Engineer: The target is a ribosome-associated protein from the Terrabacteria group, and its site spans helices, loops and strands.

Target sequence: MKDVRIETEYIKLGQFLKWVGIADTGAESKELITESKVKVNGQVELRRGKKLRKGDIIELGGNKYRIVD

Starting antibody Fv: VH: EVQLVESGAEVKKPGSSVKVSCKASGGPSPFPAVSWVRQAPGQGLEWMGRINVVFQIRRYAQKFQGRVTITADESTSTAYMELSSLRSEDTAVYYCARKVLLRPRTVRIYWGQGTTVTVSS VL: QSALTQPASVSGSLGQSVTISCTGTSSDVGRYDDVSWYQQHPGKAPNLMIYDTTRASGVSNRFSGSKSGNTASLTISGLQAEDEADYYCSSYTSSNVLVFGGGTKLTVL

Folding the sequences together gives this model.
């Protein structure tokens, strides 16, 4: 589990993928999300606008990330 | 601080292959994506490809498709670029690079020091 | 031949402003959301200056990026001697492949 700090109330999932360096562009983020490669709190998430807040857990492949403040 | 350290200079014969390594150090591991860029003497920058380490997704510039293979070893935080069927025009400095978002709109790119590959008969 | 066209050279006097253009030459080249600018001094790796019109970490506010249509621009105000370098733009194609422009040599007079 890797902690990811944010300074704002939330970060959108599409921006999170760019934040952690998984995607270089918004188009790449959208592709990963729509291809069901991303889980949020144990559930496949298909919305790149999903707001991620403190305590949310994001699963990308075999890696888990936790949002912290 | 994140540092990217590349393998040393190489001299190669035409038709052979070269494999350049890029190890991340001094920062958190793993690194999720690495890009490779080269620059021939007196020429501009040329993007070769990128690997997304988490999903093992590789993208290559069309010019190098079929000759380049980019891989990564997450356990050692090391990425590799292998270029086959070398020609004299492949003589260049080869850089690895990693983009990092420090804040929502604040970006930094960390670069390796560059690896000189010379292709001569 | 790059799908992004830059002037080969530009020049400006100390304290003045210069603008370097970067124009897409095909519909397959992303021209809008992901244009970046790099500065490269001789013998060194490139340094990111602008990421999608936003300054990269630690970059002086003398550097600004803008875009209009299929042309991106890097503007450097208050030219200083250390600004003399090569400048490259980059953009992603519709297939998420990065392309660099051919580079622009900036001479500070």
């Amino acid at each position: 589990m890797k902690d990811v700090r944010i300074e704002t109330e939330y970060i959108k999932l599409g921006q999170f993928l760019k934040w952690v360096g998984i995607a270089d562009t918004g188009a790449e983020s959208k592709e990963l999300i729509t291809e069901s490669k991303v889980k949020v709190n144990g559930q496949v998430e298909l919305r790149r606008g999903k707001k991620l807040r403190k305590g949310d857990i994001i699963e990308l492949g075999g890696n888990k990330y936790r949002i912290v403040d | 601080e994140v540092q990217l350290v590349e393998s040393g200079a190489e001299v190669k014969k035409p038709g052979s292959s070269v494999k350049v390594s890029c190890k991340a150090s001094g920062g958190p591991s793993p690194f999720p994506a690495v890009s490779w860029v080269r620059q021939a003497p007196g020429q501009g920058l040329e993007w070769m490809g990128r690997i997304n380490v988490v999903f093992q997704i590789r993208r290559y510039a069309q010019k190098f498709q079929g000759r380049v293979t980019i891989t990564a070893d997450e356990s050692t935080s090391t990425a590799y670029m292998e270029l086959s069927s070398l020609r004299s025009e492949d003589t260049a400095v080869y850089y690895c690079a990693r983009k990092v978002l420090l804040r929502p709109r604040t970006v930094r790119i960390y670069w390796g020091q560059g690896t000189t590959v010379t292709v001569s008969s | 031949q790059s799908a992004l066209t830059q002037p080969a050279s530009v020049s400006g006097s100390l304290g003045q402003s210069v603008t370097i253009s970067c124009t897409g030459t095909s519909s397959d080249v992303g021209r809008y959301d992901d244009v970046s600018w790099y500065q490269q001094h001789p013998g060194k790796a490139p340094n990111l200056m602008i990421y999608d019109t936003t300054r990269a970490s630690g970059v002086s506010n003398r550097f600004s990026g803008s875009k209009s249509g299929n042309t991106a621009s890097l503007t450097i105000s208050g030219l200083q001697a250390e600004d003399e370098a090569d400048y490259y733009c980059s953009s992603y194609t519709s297939s998420n492949v990065l392309v660099f422009g051919g580079g622009t040599k900036l001479t500070v007079l």

Analyst: Numbering runs sequentially along each chain. All structures and binding effects are model predictions, so experiments could disagree. Each trial builds on the template, the best design so far.

Engineer: What follows from R to Y at VH position 50, with D to S at VL position 34?

Analyst: The pair is predicted to bind far more weakly. VH R50 forms salt bridges with target D24 and E28, and VL D34 rests against target T25. The variant cannot be placed reliably, possibly because that charge pairing is gone.

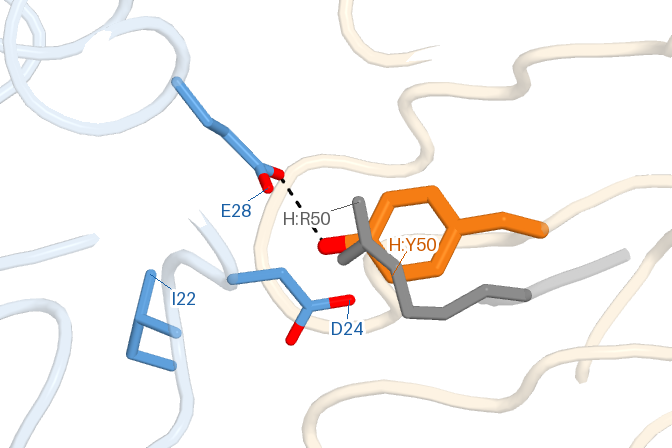
VH R50 (gray) to Y (orange), with target I22, D24 and E28 (blue). Dashes in these pictures mark polar contacts in a single prediction; a bond that most other predictions lack is treated as absent in the text.

Engineer: And N to D at VH position 52, with F to D at 55?

Analyst: Expect a far weaker binder. VH N52 hydrogen-bonds to the target's I22 backbone, while VH F55 covers target I22, L32, K37, L60 and G61. Two negative charges probably suit this largely nonpolar patch poorly, and no dependable arrangement emerges.

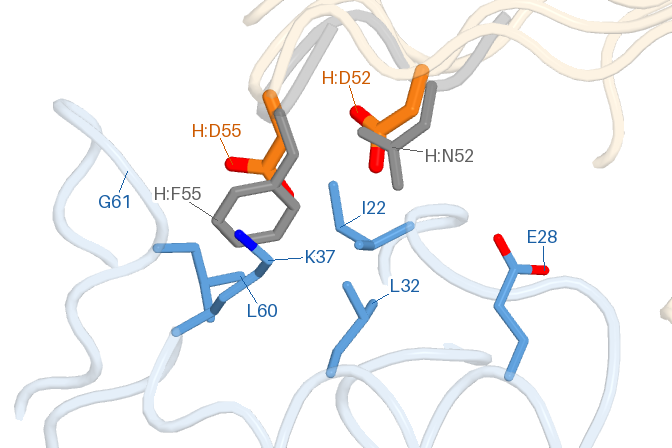
VH N52 to D and F55 to D, overlaid on the earlier pose, with target I22, L32 and L60.

Engineer: What about R to T at VH position 103?

Analyst: Predicted binding is about the same, so the template stays. Arginine lies against target W19 and threonine only grazes it, suggesting that this contact contributes little.

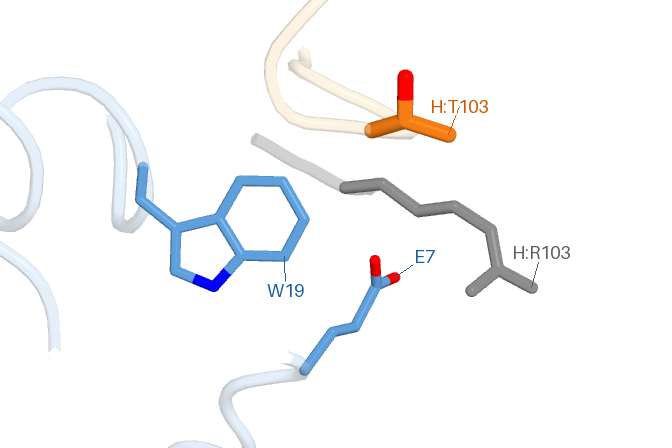
VH R103 to T, with target E7 and W19.

Engineer: Next door, L to F at VH position 102?

Analyst: The predicted effect is neutral, and leucine stays. It only brushes target W19, and phenylalanine finds no lasting partner. Contacts from VH P104 to target W19 and VL D34 to target T25 lapse without evident cost.

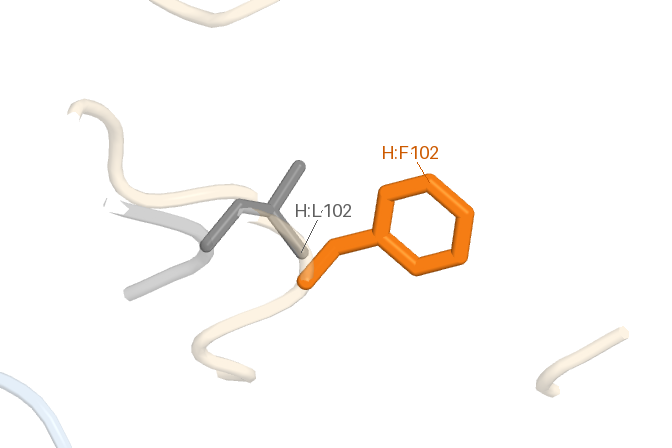
VH L102 to F, with the old binder overlaid on the new pose.

Engineer: How about L to W at VH position 101, with N to L at VL position 96?

Analyst: This is predicted to bind more tightly and becomes the template. Tryptophan keeps leucine's contacts with target K18 and W19, adding a hydrogen bond to the K18 backbone. VL L96 trades asparagine's bond to target T25 for packing against A27, E28 and E31. Either replacement could be responsible.

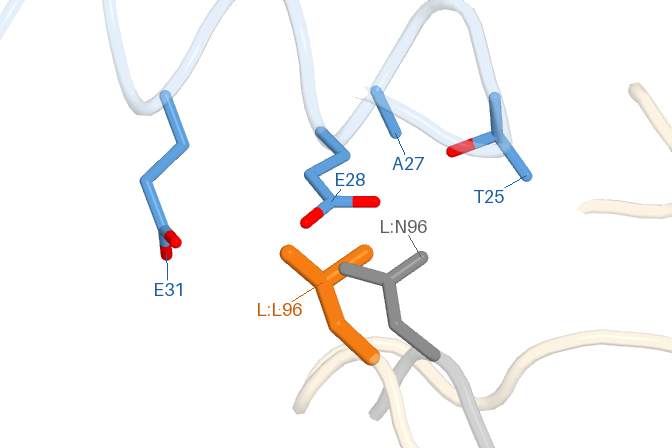
VL N96 to L, with target T25, A27, E28 and E31.

Engineer: What does R to Y at VH position 50 do alone?

Analyst: It is predicted to weaken binding greatly. Arginine bonds to the target's I22 backbone and pairs with D24 and E28, whereas the tyrosine variant has no trustworthy placement. These acids apparently need a positive partner.

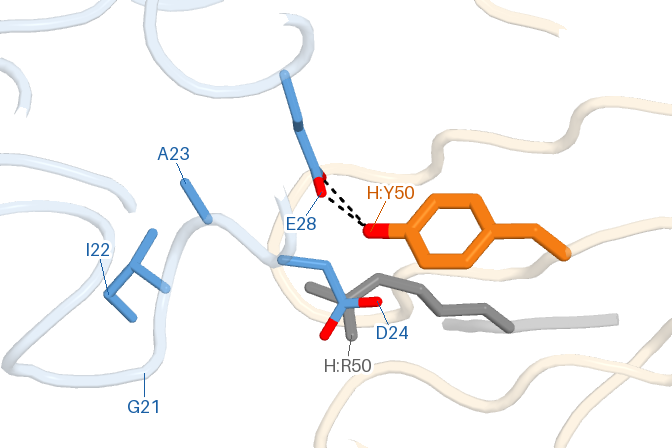
VH R50 to Y, with target I22, D24 and E28.

Engineer: And K to R at VH position 99, with D to N at VL position 28?

Analyst: The predicted effect is negative. Arginine forms a salt bridge with target D24, which lysine hardly reaches, but VL Y51 and Y92 lose their hydrogen bonds to that residue. The new partner may displace the existing ones. VL position 28 makes no stable contact either way.

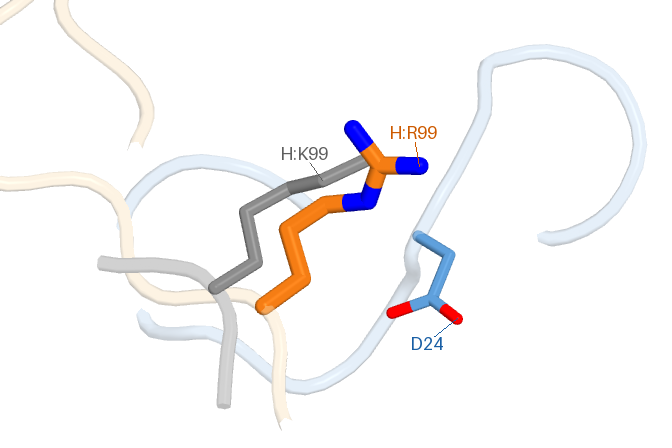
VH K99 to R, with target D24.

Engineer: What of F to L at VH position 55, with K to M at 99?

Analyst: That is expected to be a weaker binder. Leucine retains target I22, L32 and L60 but misses K37 and G61. Methionine settles against target D24, while VH W101 loses its backbone bond, among other shifts. Reduced coverage may matter, though neither replacement is isolated.

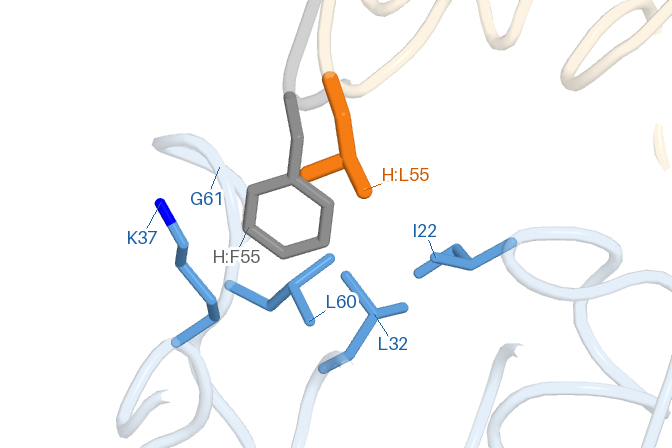
VH F55 to L, with target I22, L32, K37, L60 and G61.

Engineer: And S to Y at VH position 29, with P to N at 32?

Analyst: Together they are predicted to strengthen binding, and both enter the template. Where serine has no steady partner, tyrosine meets target V4, W19 and V20 and hydrogen-bonds to W19. Proline rests on target G21 and I22; asparagine keeps I22 and bonds to Y65 and the V20 backbone. VH P30 also gains target Y65, so the loop engages more broadly.

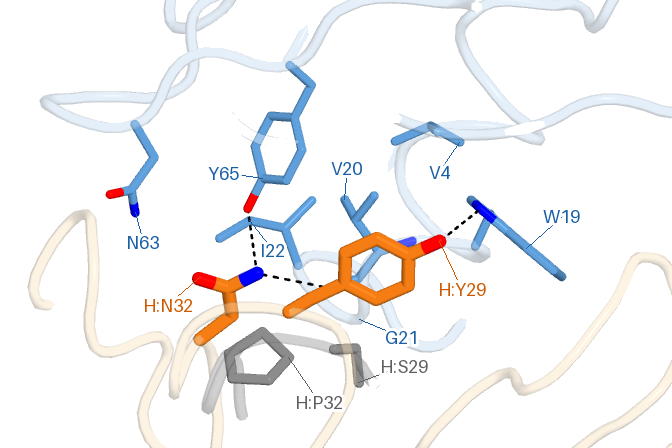
VH S29 to Y and P32 to N, with target V4, W19, V20, I22 and Y65.

Engineer: Then N to I at VH position 32, with Y to V at VL position 92?

Analyst: The predicted effect is strongly negative. Neither new side chain can hydrogen-bond. Isoleucine touches target G21 and I22 without asparagine's bonds, and valine keeps target T25 but loses D24. VH Y29 also slips off target W19 and V20. Contacts gained elsewhere apparently cannot compensate.

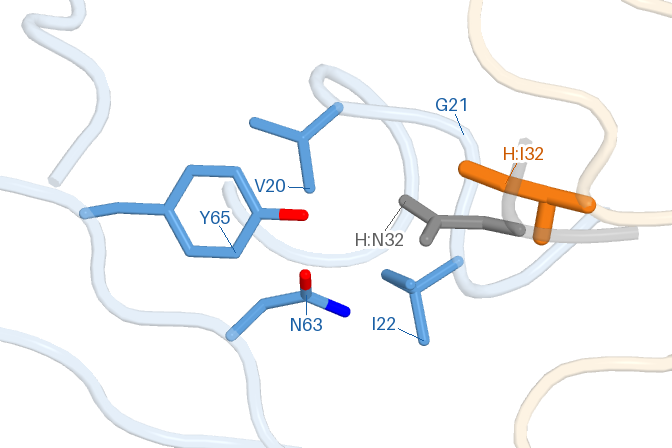
VH N32 to I, with target V20, G21, I22 and Y65.

Engineer: What about P to G at VH position 30?

Analyst: This is expected to be a stronger binder, so glycine joins the template. Proline's contact with target Y65 goes, glycine merely skims target K2, and VH I57 gains target K37. The contacts don't clearly explain it; a more flexible loop may help.

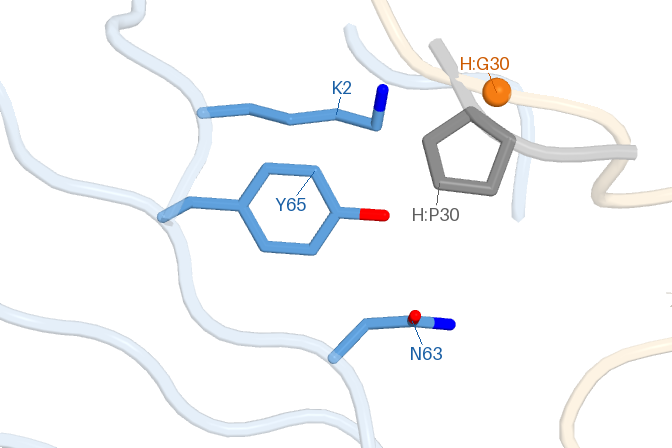
VH P30 to G, with target K2, N63 and Y65.

Engineer: And G to D at VH position 30, with Y to F at VL position 92?

Analyst: The variant is predicted to bind more weakly. Aspartate gains a salt bridge to target K2 and a hydrogen bond to Y65, but VH Y29 loses its packing. Phenylalanine stays against target D24 and T25 yet lacks the hydroxyl that bonds to D24. Either loss could outweigh the gains.

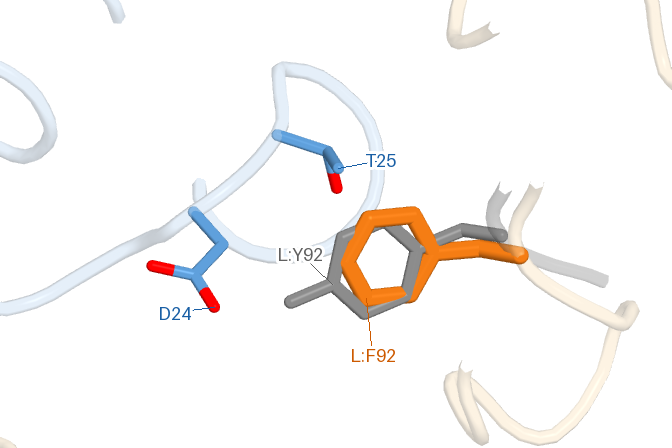
VL Y92 to F, with target D24 and T25.

Engineer: How about Y to N at VH position 29, with N to A at 32?

Analyst: They are predicted to weaken binding. VH N29 still reaches target W19 and V20, but loses V4 and Y65. Alanine sits against target G21 and I22 without the bonds to V20 and Y65. Both smaller side chains probably anchor the loop less well.

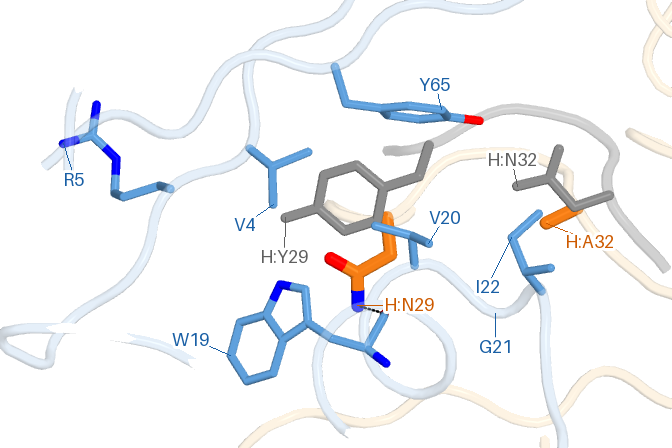
VH Y29 to N and N32 to A, with target V4, W19, V20 and Y65.

Engineer: What happens with L to Y at VL position 96?

Analyst: A weaker binder is expected. Leucine contacts target A27 and E28, whereas tyrosine contacts A27 and E31. VH V54 and I57 lose target L60 and K37 respectively, suggesting that the bulkier ring shifts the fit.

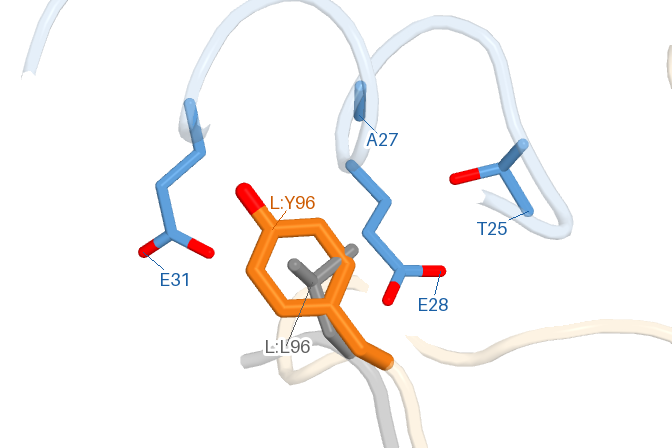
VL L96 to Y, with target A27, E28 and E31.

Engineer: And Y to N at VH position 29, with R to S at 103?

Analyst: The predicted effect is negative. Asparagine bonds to the target's W19 backbone and touches V20, but lacks tyrosine's packing against V4 and W19. Serine, unlike arginine, scarcely reaches W19. Since threonine at VH 103 is neutral in the earlier trial, the missing ring is the likelier cause.

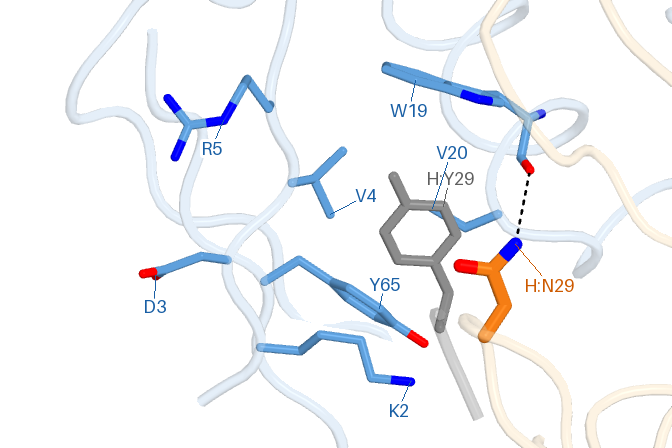
VH Y29 to N, with target V4, W19, V20 and Y65.

Engineer: Which design is best overall?

Analyst: The one carrying VH Y29, G30, N32 and W101 with VL L96. It is predicted to bind far more tightly than the start, with moderate confidence in the interface.

Its sequence: VH: EVQLVESGAEVKKPGSSVKVSCKASGGPYGFNAVSWVRQAPGQGLEWMGRINVVFQIRRYAQKFQGRVTITADESTSTAYMELSSLRSEDTAVYYCARKVWLRPRTVRIYWGQGTTVTVSS VL: QSALTQPASVSGSLGQSVTISCTGTSSDVGRYDDVSWYQQHPGKAPNLMIYDTTRASGVSNRFSGSKSGNTASLTISGLQAEDEADYYCSSYTSSLVLVFGGGTKLTVL

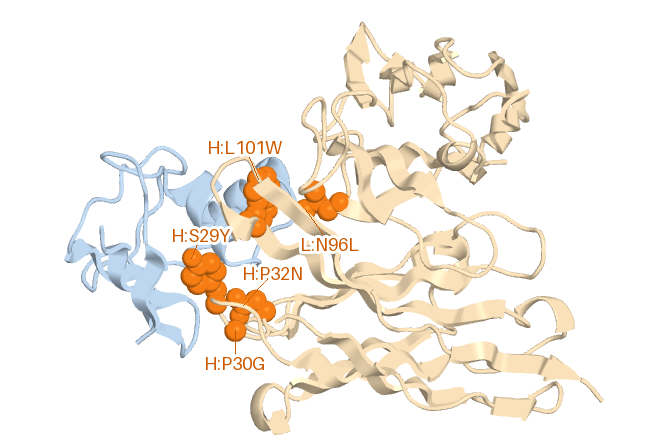
The final complex, with the target pale blue, the binder pale orange and changed side chains as orange spheres.

Engineer: So what does this target want?

Analyst: The predictions favor positive charge at VH 50 facing target D24 and E28, and a hydrogen-bonding tyrosine at VL 92 beside D24. They favor aromatic rings at VH 29 and 101 around target W19, and at VH 55 over target L32 and L60. Neutral amides at VH 32 and 52 suit the target's backbone, with glycine preferred at VH 30 and leucine at VL 96. Several of these preferences rest on paired replacements.

They disfavor acids at VH 52 and 55 together, a smaller side chain at VH 29, tyrosine at VL 96, and new salt bridges that come at the expense of neighboring contacts.